The starting design is a helical minibinder of 94 residues, and the prediction finds no settled way for it to sit on its target, a phage nucleotide-binding protein from Lacticaseibacillus. All the structures and binding outcomes described here are computed, and none has been measured.

Target sequence: MKYYPSGKLPITPHMYFIYGDGGTGKTSLFRKFPGHKMLFSFDQSTNPIRPDDNIDALVFEQSDGPNIRKLVERSTAKAIDGGKYQAICFDCVNALHDWVLDNTVASNDGRANYRDMQMWFRKFGTYLRESGMTVYATAHQADQKDGTGFEPAMNFGAFSGFTASFDFVGRIYKQGGVRTINCDTEQGDHGKNRIDDRLEFPADELLDPSTEEKEGN

Starting binder sequence: DFEELDEFFEKLNPFHEWLYRMARQSRHDLELAERVLEMARKVLEMLGERLEELEEEYEDSDEEAQEFLEFLRNEFEDFRRFVEEFEERVERRR

Here is the predicted structure of the unmutated complex.
């Protein structure tokens, strides 16, 4: 247990989870994060990343599957302990989810395999929060089964457990050439915003306060 | 071996997902939102009581069972927090 007097709370980096269709710029948005960055690619696509983006990448391959949990845990720890990165991206977590599940051998009972995968995602999300690292995680969207909205294309329990410690969950979408992020659950999408009062805003404005100053308005 | 713990999780997880969907579907229907909230409160009480029974039953269990119980407690607390947030949203609509 740690005690902080009023006004002495440490500033913690933010953790963001953004989901949406391909072509909405989920990966491209990471380019706007400041400093030297590490990207973990689970869908084997780094096309949006440019040589001058100051982004190092680890591209996971099918042969990594049997060791996927250990590789992710150790590579993340190495990136954090090295002290060289200001942000880490996990792109796309739904692909990671599928690899972890496909390589889980908790029992012949599939229910136990899902449980084990969900426990891992919760522990990993907690680890990321405790690390003090700025985190940007992405996923593809899927239609909700009732057809009334969108959700991340992954098991709900894994999503919920992983993002329990996240500050922001939002859906990015493109309409009329404008990229927008919605984190308002009353709009029908899964969402969370513990950073400020924004509900729906231009995607380019995601990073705040590091990219936005109060201009007297 | 962990049949009772697995059964608990198989109830909790779908109810949490159901509430997530129903909170969204009821965003423009206060009468539906109030009915969903009433059901969510009943589920929260039922699962809370069951989880306490399981925690007592497995009090002296091995490390693996204790880890699973801790996971279940955390998952339940996330569900409880979501119910509380939904309740606040419904109250604001009144």
């Amino acid at each position: 247990m740690k005690y902080y007097p009023s006004g002495k709370l440490p500033i913690t980096p933010h953790m963001y989870f953004i989901y949406g269709d391909g072509g909405t710029g989920k990966t491209s948005l990471f380019r706007k994060f400041p400093g030297h960055k590490m990207l973990f690619s689970f869908d084997q696509s780094t096309n949006p990343i440019r040589p001058d983006d100051n982004i190092d990448a680890l591209v996971f391959e099918q042969s990594d599957g049997p060791n996927i949990r250990k590789l992710v845990e150790r590579s993340t720890a190495k990136a954090i302990d090295g002290g060289k990165y200001q942000a880490i991206c996990f792109d796309c977590v739904n692909a990671l989810h599928d690899w972890v599940l496909d390589n889980t051998v908790a029992s012949n009972d599939g229910r136990a395999n899902y449980r084990d995968m969900q426990m891992w995602f919760r522990k990993f999300g907690t680890y990321l929060r405790e690390s003090g690292m700025t985190v940007y995680a992405t996923a593809h969207q899927a239609d909700q089964k009732d057809g009334t909205g969108f959700e991340p294309a992954m098991n709900f329990g894994a999503f919920s457990g992983f993002t329990a410690s996240f500050d922001f969950v939002g859906r990015i979408y493109k309409q009329g050439g404008v990229r927008t992020i919605n984190c308002d659950t009353e709009q029908g999408d899964h969402g969370k915003n513990r950073i400020d009062d924004r509900l729906e805003f231009p995607a380019d404005e995601l990073l705040d306060p590091s990219t936005e100053e109060k201009e007297g308005n | 071996d962990f049949e009772e713990l697995d059964e608990f999780f198989e109830k909790l997880n779908p109810f949490h997902e159901w509430l997530y969907r129903m909170a969204r579907q009821s965003r423009h229907d206060l009468e539906l939102a109030e009915r969903v909230l009433e059901m969510a409160r009943k589920v929260l009480e039922m699962l809370g009581e069951r989880l306490e029974e399981l925690e007592e039953e497995y009090e002296d269990s091995d490390e693996e069972a204790q880890e699973f119980l801790e996971f279940l407690r955390n998952e339940f607390e996330d569900f409880r927090r979501f119910v509380e947030e939904f309740e606040e949203r419904v109250e604001r609509r009144r």

## Variant 1: D6->I

D6->I, in the binder's first helix, is predicted to be damaging, and the starting design stays. The mutation trades a negative charge for a branched hydrophobic side chain. Neither version can be placed reliably on the target, so there are no contacts to explain the drop.

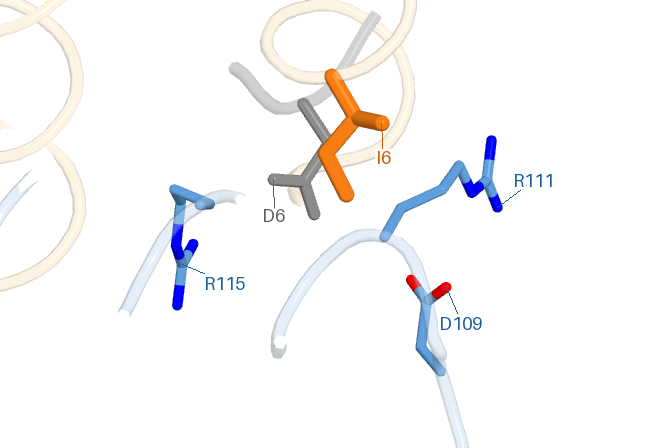
D6->I, with the old side chain in gray, the new one in orange, and target residues D109, R111 and R115 in blue. The close-ups each come from a single predicted structure, whose polar contacts are dashed; only those that persist from model to model count as bonds in the text.

## Variant 2: E10->I

One turn along the same helix, E10->I leaves computed binding about where it was and is not kept. The original glutamate has no defined place against the target, and the isoleucine finds no lasting partner there.

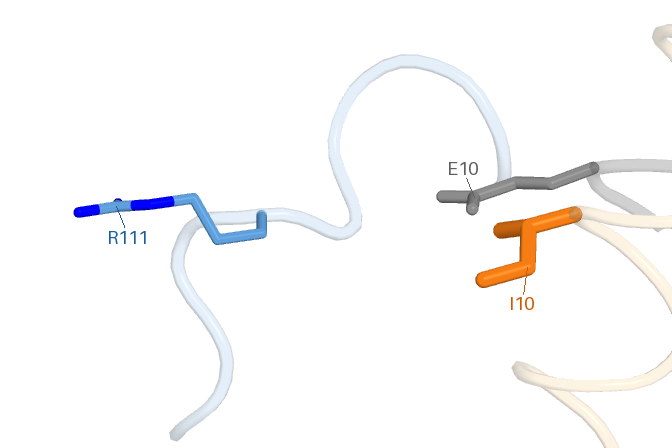
E10->I, shown with the target's R111.

## Variant 3: D6->Y

With D6->Y, computed binding goes up, making this the best design so far. The binder now has a defined seat: its Y6 lies against the target's R111, A112 and R115 and hydrogen-bonds to R115. Tyrosine offers arginines both a flat ring to rest on and a polar hydroxyl, which may be why it helps where isoleucine does not.

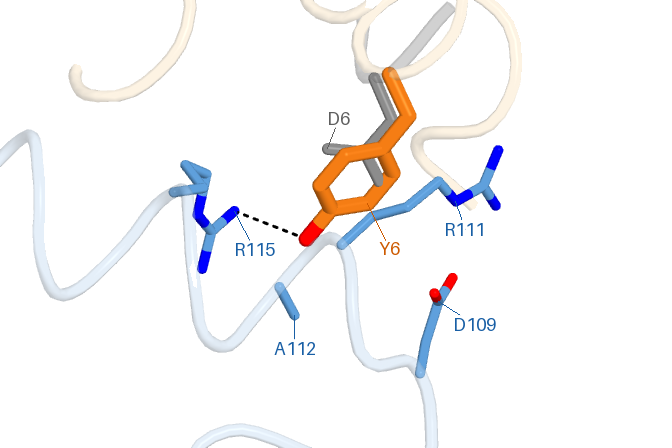
D6->Y, shown with target residues D109, R111, A112 and R115.

## Variant 4: E17->G

E17->G is expected to hurt badly and is dropped. The binder's E17 sits near the target's E151, an unfavorable pairing of like charges, but it also leans on the target's F156. With glycine, the binder's placement becomes uncertain. Losing the F156 contact and loosening the first helix probably cost more than relieving the repulsion saves.

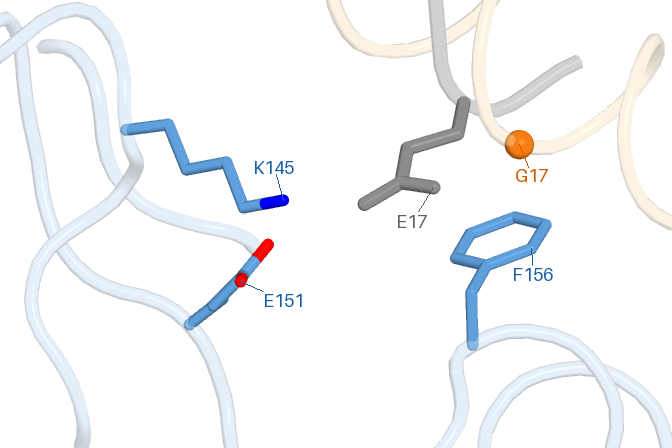
E17->G, with the target's K145, E151 and F156.

## Variant 5: Y6->L, E10->R and R24->V

Together, Y6->L, E10->R and R24->V are far inferior by the score, and none is kept. Beforehand, binder Y6 rests on the target's R111, A112 and R115, binder E10 forms a salt bridge with R111, and binder R24 hydrogen-bonds to the backbone of target G188. Afterward, no clear binding mode remains. Each mutation removes a side chain that was in use, so the blame cannot be assigned to any one.

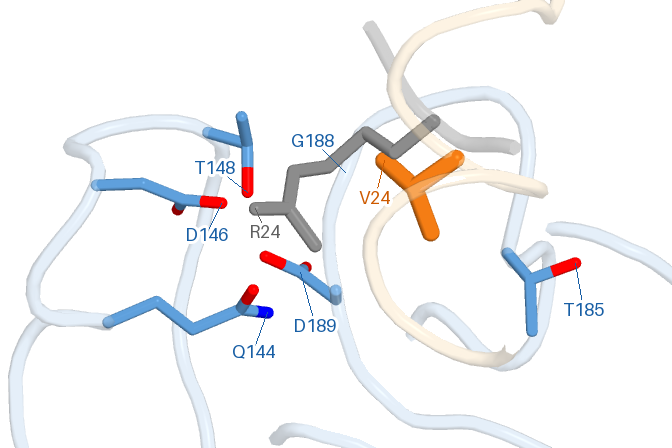
R24->V, with target residues Q144, D146, T148, T185, G188 and D189.

## Variant 6: D78->T

D78->T, in the third helix, is predicted to be advantageous and joins Y6 in the best design so far. The aspartate's salt bridge with the target's R122 becomes a hydrogen bond from threonine, and binder E85 gains a salt bridge with target R194. A neutral partner for R122 may let this helix settle better along its length.

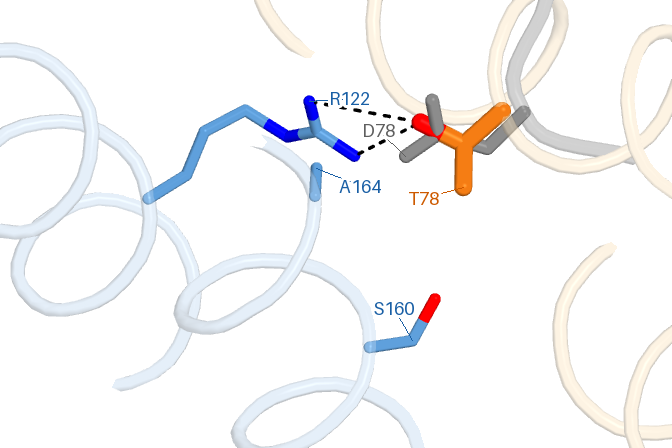
D78->T, with the target's R122, S160 and A164.

## Variant 7: E17->R, F68->L and E75->R

When E17->R, F68->L and E75->R are made together, computed binding goes down sharply, and the set is discarded. The old side chains all meet the target: E17 at F156, F68 at R115, and E75 through a salt bridge with R122. The variant has no dependable placement. Repulsion between the new R75 and the target's R122 is plausible, but the other mutations could matter as much.

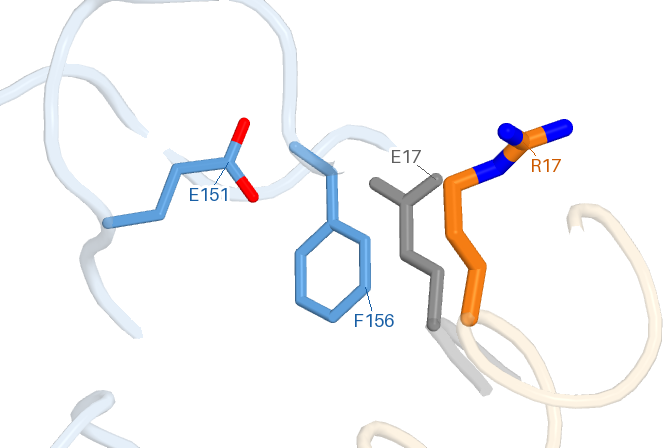
E17->R, with the variant overlaid on the earlier design's pose and target residues E151 and F156 drawn.

## Variant 8: A23->I and E85->D

The pair A23->I and E85->D is far superior by the score, and both are carried forward. Binder A23 has no regular contact, whereas the larger isoleucine reaches the target's T185 and E186. D85 keeps the salt bridge to target R194 with a shorter side chain.

The first helix also adjusts. Binder F2, N13 and Y20 gain contact with target R115, F156 and T185, respectively, while F9 comes away from R115, E10 stops lying against R111, and N13 loses its hydrogen bond to Q118. The added packing at I23 is an appealing explanation, though neither mutation is tested alone.

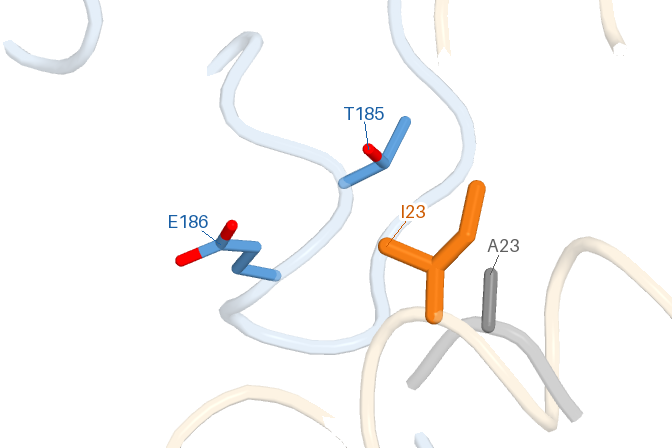
A23->I, with the target's T185 and E186.

## Variant 9: E75->Q

E75->Q is expected to help, and it becomes part of the best design so far. The glutamate's salt bridge with target R122 gives way to hydrogen bonds with R122 and the backbone of target G157. An amide can donate hydrogen bonds as well as accept them, which may suit this spot better than a carboxylate.

Elsewhere, binder Y6 regains its hydrogen bond to target R115, and F9 returns to that arginine as F2 eases off it. Binder E10 exchanges its salt bridge with target R111 for simple packing.

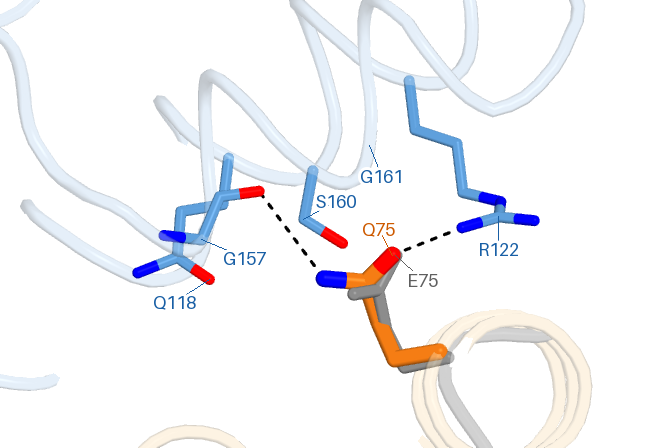
E75->Q, with target residues Q118, R122, G157, S160 and G161.

## Variant 10: Y6->F, F9->H and F71->Q

Combining Y6->F, F9->H and F71->Q is predicted to be severely damaging, so all are left behind. The original rings cover a helical stretch of the target: Y6 on R111, A112 and R115, F9 on Y114, R115 and Q118, and F71 on Q118, M119 and R122. With the tyrosine hydroxyl gone and both phenylalanines made more polar, the binder loses its defined seat. The aromatic group seems important, although this variant cannot separate its members.

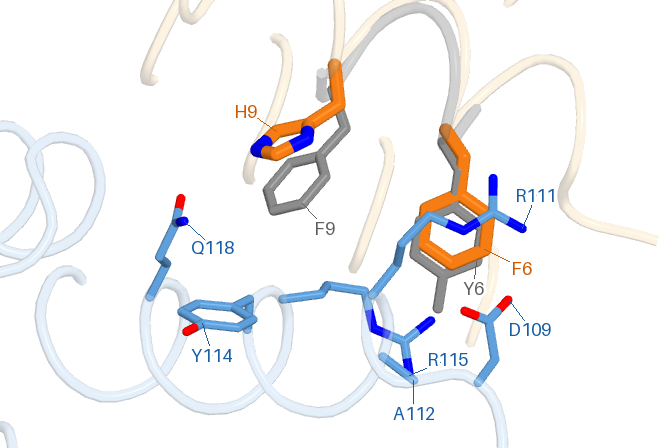
Y6->F and F9->H, overlaid on the earlier design's pose, with target residues D109, R111, A112, Y114, R115 and Q118.

## Variant 11: R21->L

R21->L is predicted to be tolerated, with no clear gain, and the arginine stays. Binder R21 forms a salt bridge with the target's D146, while leucine touches target T148 instead, and binder E10 recovers its salt bridge to R111. Either these changes offset each other or the D146 pairing contributes little.

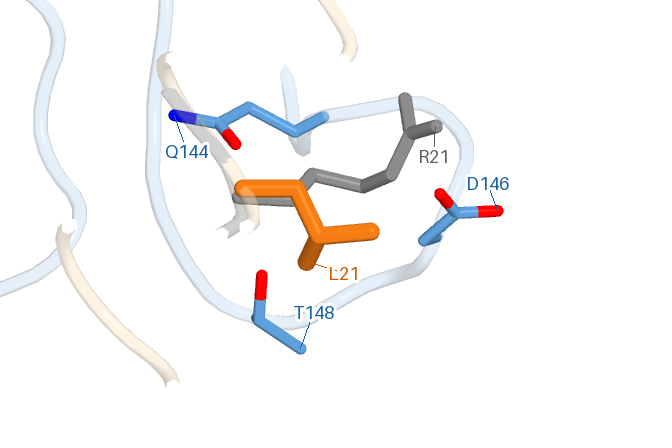
R21->L, with the target's Q144, D146 and T148.

## Variant 12: E10->K

E10->K sends computed binding steeply down and is rejected. Binder E10 lies against the target's R111, and with lysine there the binder can no longer be positioned with confidence. Since isoleucine made little difference earlier, albeit in a design with no settled placement, the likelier problem is the positive charge now facing the arginine.

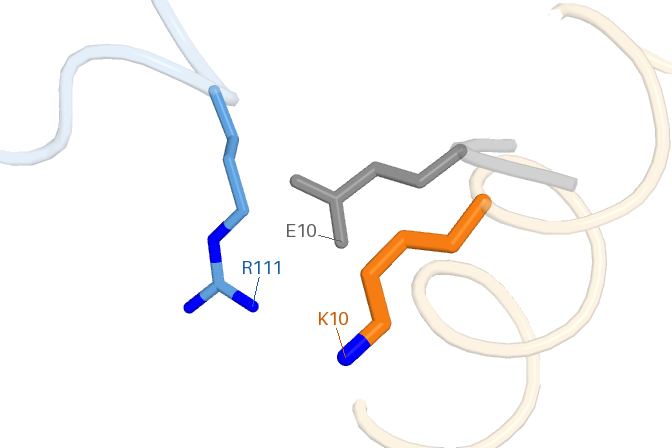
E10->K, shown with target residue R111.

## Variant 13: F2->S

F2->S makes no real difference to predicted binding and is not adopted. F2, in a loop at the start of the binder, only grazes the target's R115, and serine has no consistent contact. Salt bridges appear from binder E10 to target R111 and from binder R93 to target E186, without a net benefit. This peripheral ring appears dispensable.

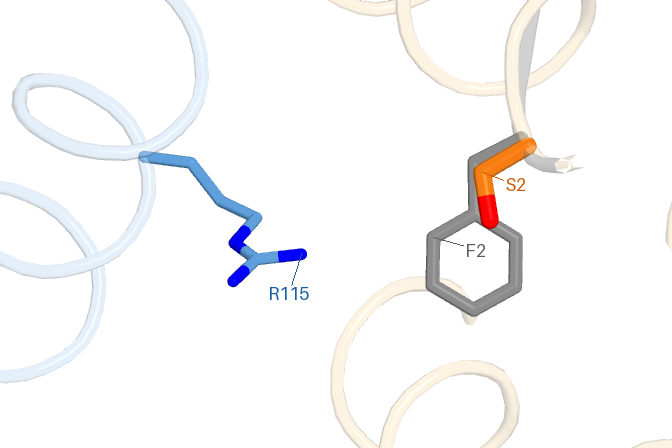
F2->S, with the target's R115.

## Variant 14: Y6->R

Y6->R is far inferior by the score, so the tyrosine remains. Its ring contacts with the target's R111, A112 and R115 and its hydrogen bond to R115 give way to an unresolved interface. Arginine removes the ring and brings positive charge to an already positive patch, and both effects probably count.

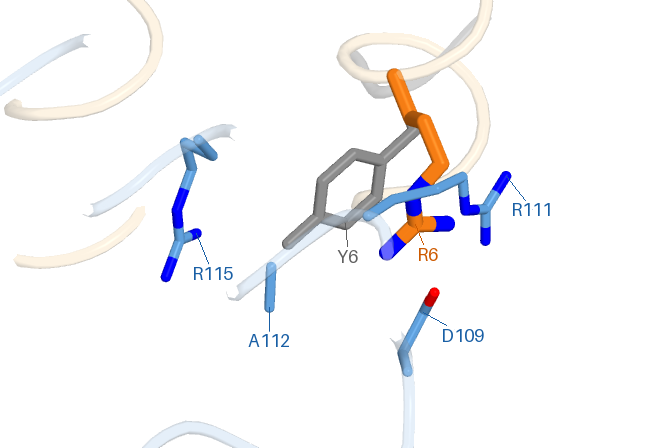
Y6->R, overlaid on the earlier design's pose, with target residues D109, R111, A112 and R115.

## Variant 15: Y20->M

Y20->M is expected to hurt a great deal and is set aside. Binder Y20 nestles against the target's F156, T185 and H190. Methionine keeps H190 but otherwise moves to the loop residues G188 and D189. Binder E17 also leaves target F156 and E151, and I23 leaves T185.

New hydrogen bonds from binder R24 to target Q144 and T148, and a restored salt bridge from E10 to R111, do not compensate. The rigid ring may hold this part of the helix in position in a way that a flexible chain cannot.

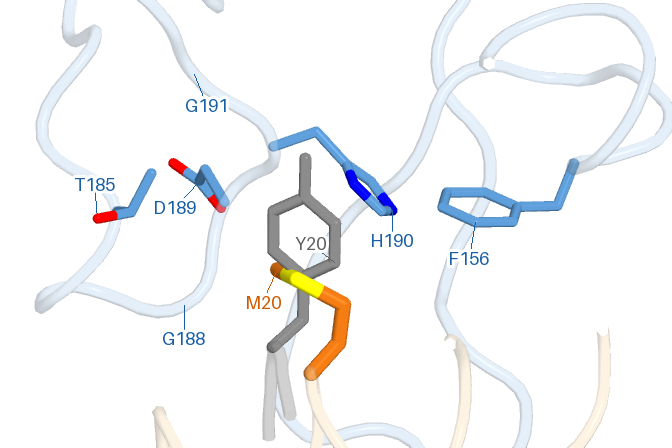
Y20->M, with target residues F156, T185, G188, D189, H190 and G191.

## Variant 16: L12->V, R24->Y and N74->G

With L12->V, R24->Y and N74->G, computed binding goes up, and all three enter the best design so far. Position 12 has no persistent target contact in either form. Y24 lies along the target's T148, Q187 and G188 as the arginine did, but without its hydrogen bonds to the target backbone. G74 keeps a backbone hydrogen bond to target R122 and gives up the asparagine's packing.

Binder N13 gains a hydrogen bond to target Q118 and R93 a salt bridge to E186, while E10 packs less closely with R111. The contacts do not reveal which mutation is responsible for the gain.

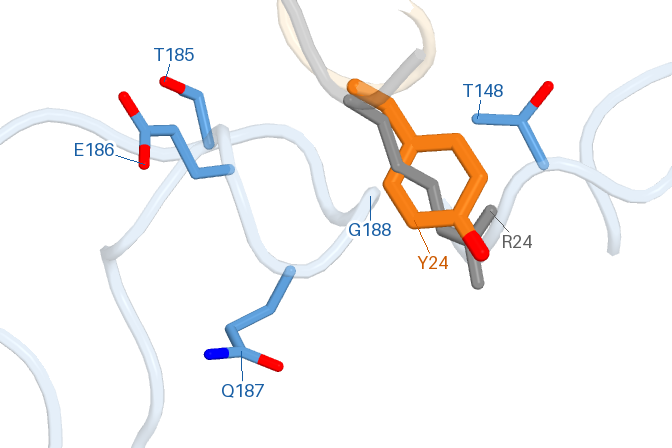
R24->Y, with the target's T148, T185, E186, Q187 and G188.

## Variant 17: E31->A

E31->A comes out about level by the score and is not taken forward. This position is on the binder's second helix, where neither glutamate nor alanine engages the target steadily, so little change is a natural result.

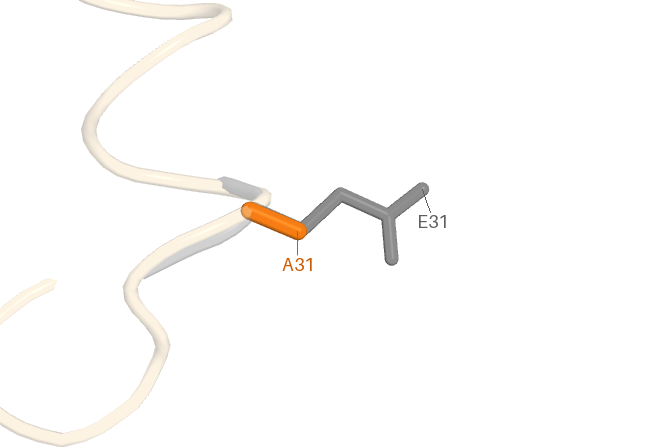
E31->A, with no target residue near enough to be drawn.

## Variant 18: E10->D, S26->A and R80->E

The set E10->D, S26->A and R80->E is predicted to be tolerated but no better, and the best design so far stands. Binder E10 has a salt bridge with target R111 at this stage, which the shorter aspartate does not maintain. Positions 26 and 80 have no regular target partners before or after. Hydrogen bonds from binder N13 to Q118 and from binder Q75 to R122 and G157 also disappear, suggesting that some polar contacts can lapse at little net cost.

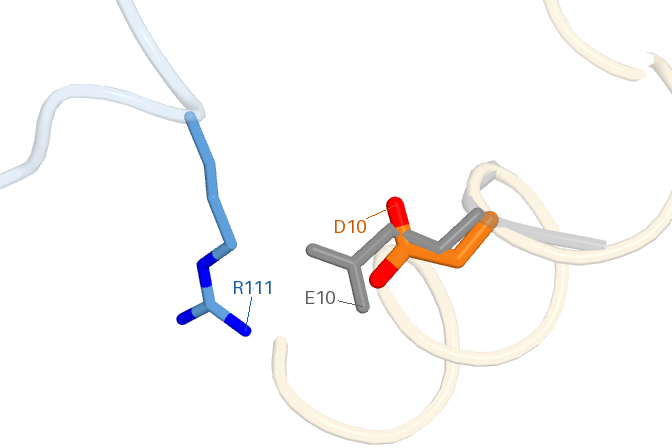
E10->D, with the target's R111.

## The resulting design

The overall best is variant 16, which carries D6->Y, L12->V, A23->I, R24->Y, N74->G, E75->Q, D78->T and E85->D. It is far superior to the start by the score, and it has a confidently predicted interface built mainly from its first and third helices.

Final binder sequence: DFEELYEFFEKVNPFHEWLYRMIYQSRHDLELAERVLEMARKVLEMLGERLEELEEEYEDSDEEAQEFLEFLRGQFETFRRFVEDFEERVERRR

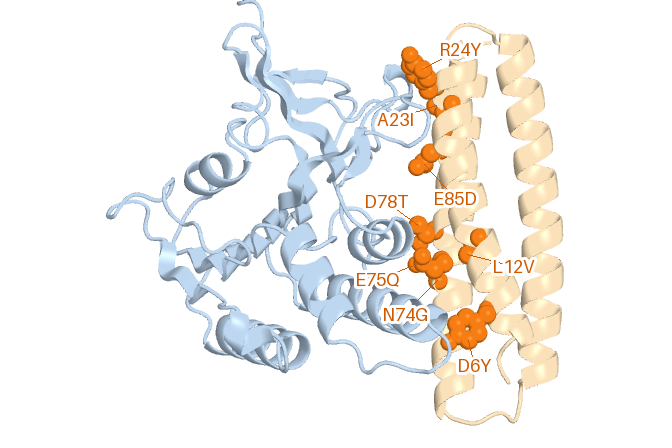
The whole final complex, with the target in pale blue, the binder in pale orange, and side chains that differ from the start as orange spheres.

## What this target wants from a binder

The predictions favor aromatic side chains against the target's arginine-rich stretch from R111 to R122. Tyrosine at binder position 6 has the most direct support, while F9, F68 and F71 extend that surface but were changed only in combinations. A second patch, around the target's F156, T185 and H190, favors tyrosine at binder position 20 and keeping E17 against F156. Nearby, hydrophobic I23 and aromatic Y24 cover target T185 to G188, though each arrived with other mutations.

Next to target R122, the predictions prefer neutral hydrogen-bonding side chains, Q75 and T78, to the acids they replace. Charge pairing appears further out, with binder E3 and E10 facing R111, E64 facing R115, D85 facing R194, and R89 and R93 facing the acidic patch around E186. Binder positions 2, 21 and 31 accept the substitutions tried.

The changes to avoid, by these predictions, are positive charge at binder positions 6 and 10, glycine at 17, and replacing the rings at 6 or 20 with aliphatic or flexible side chains.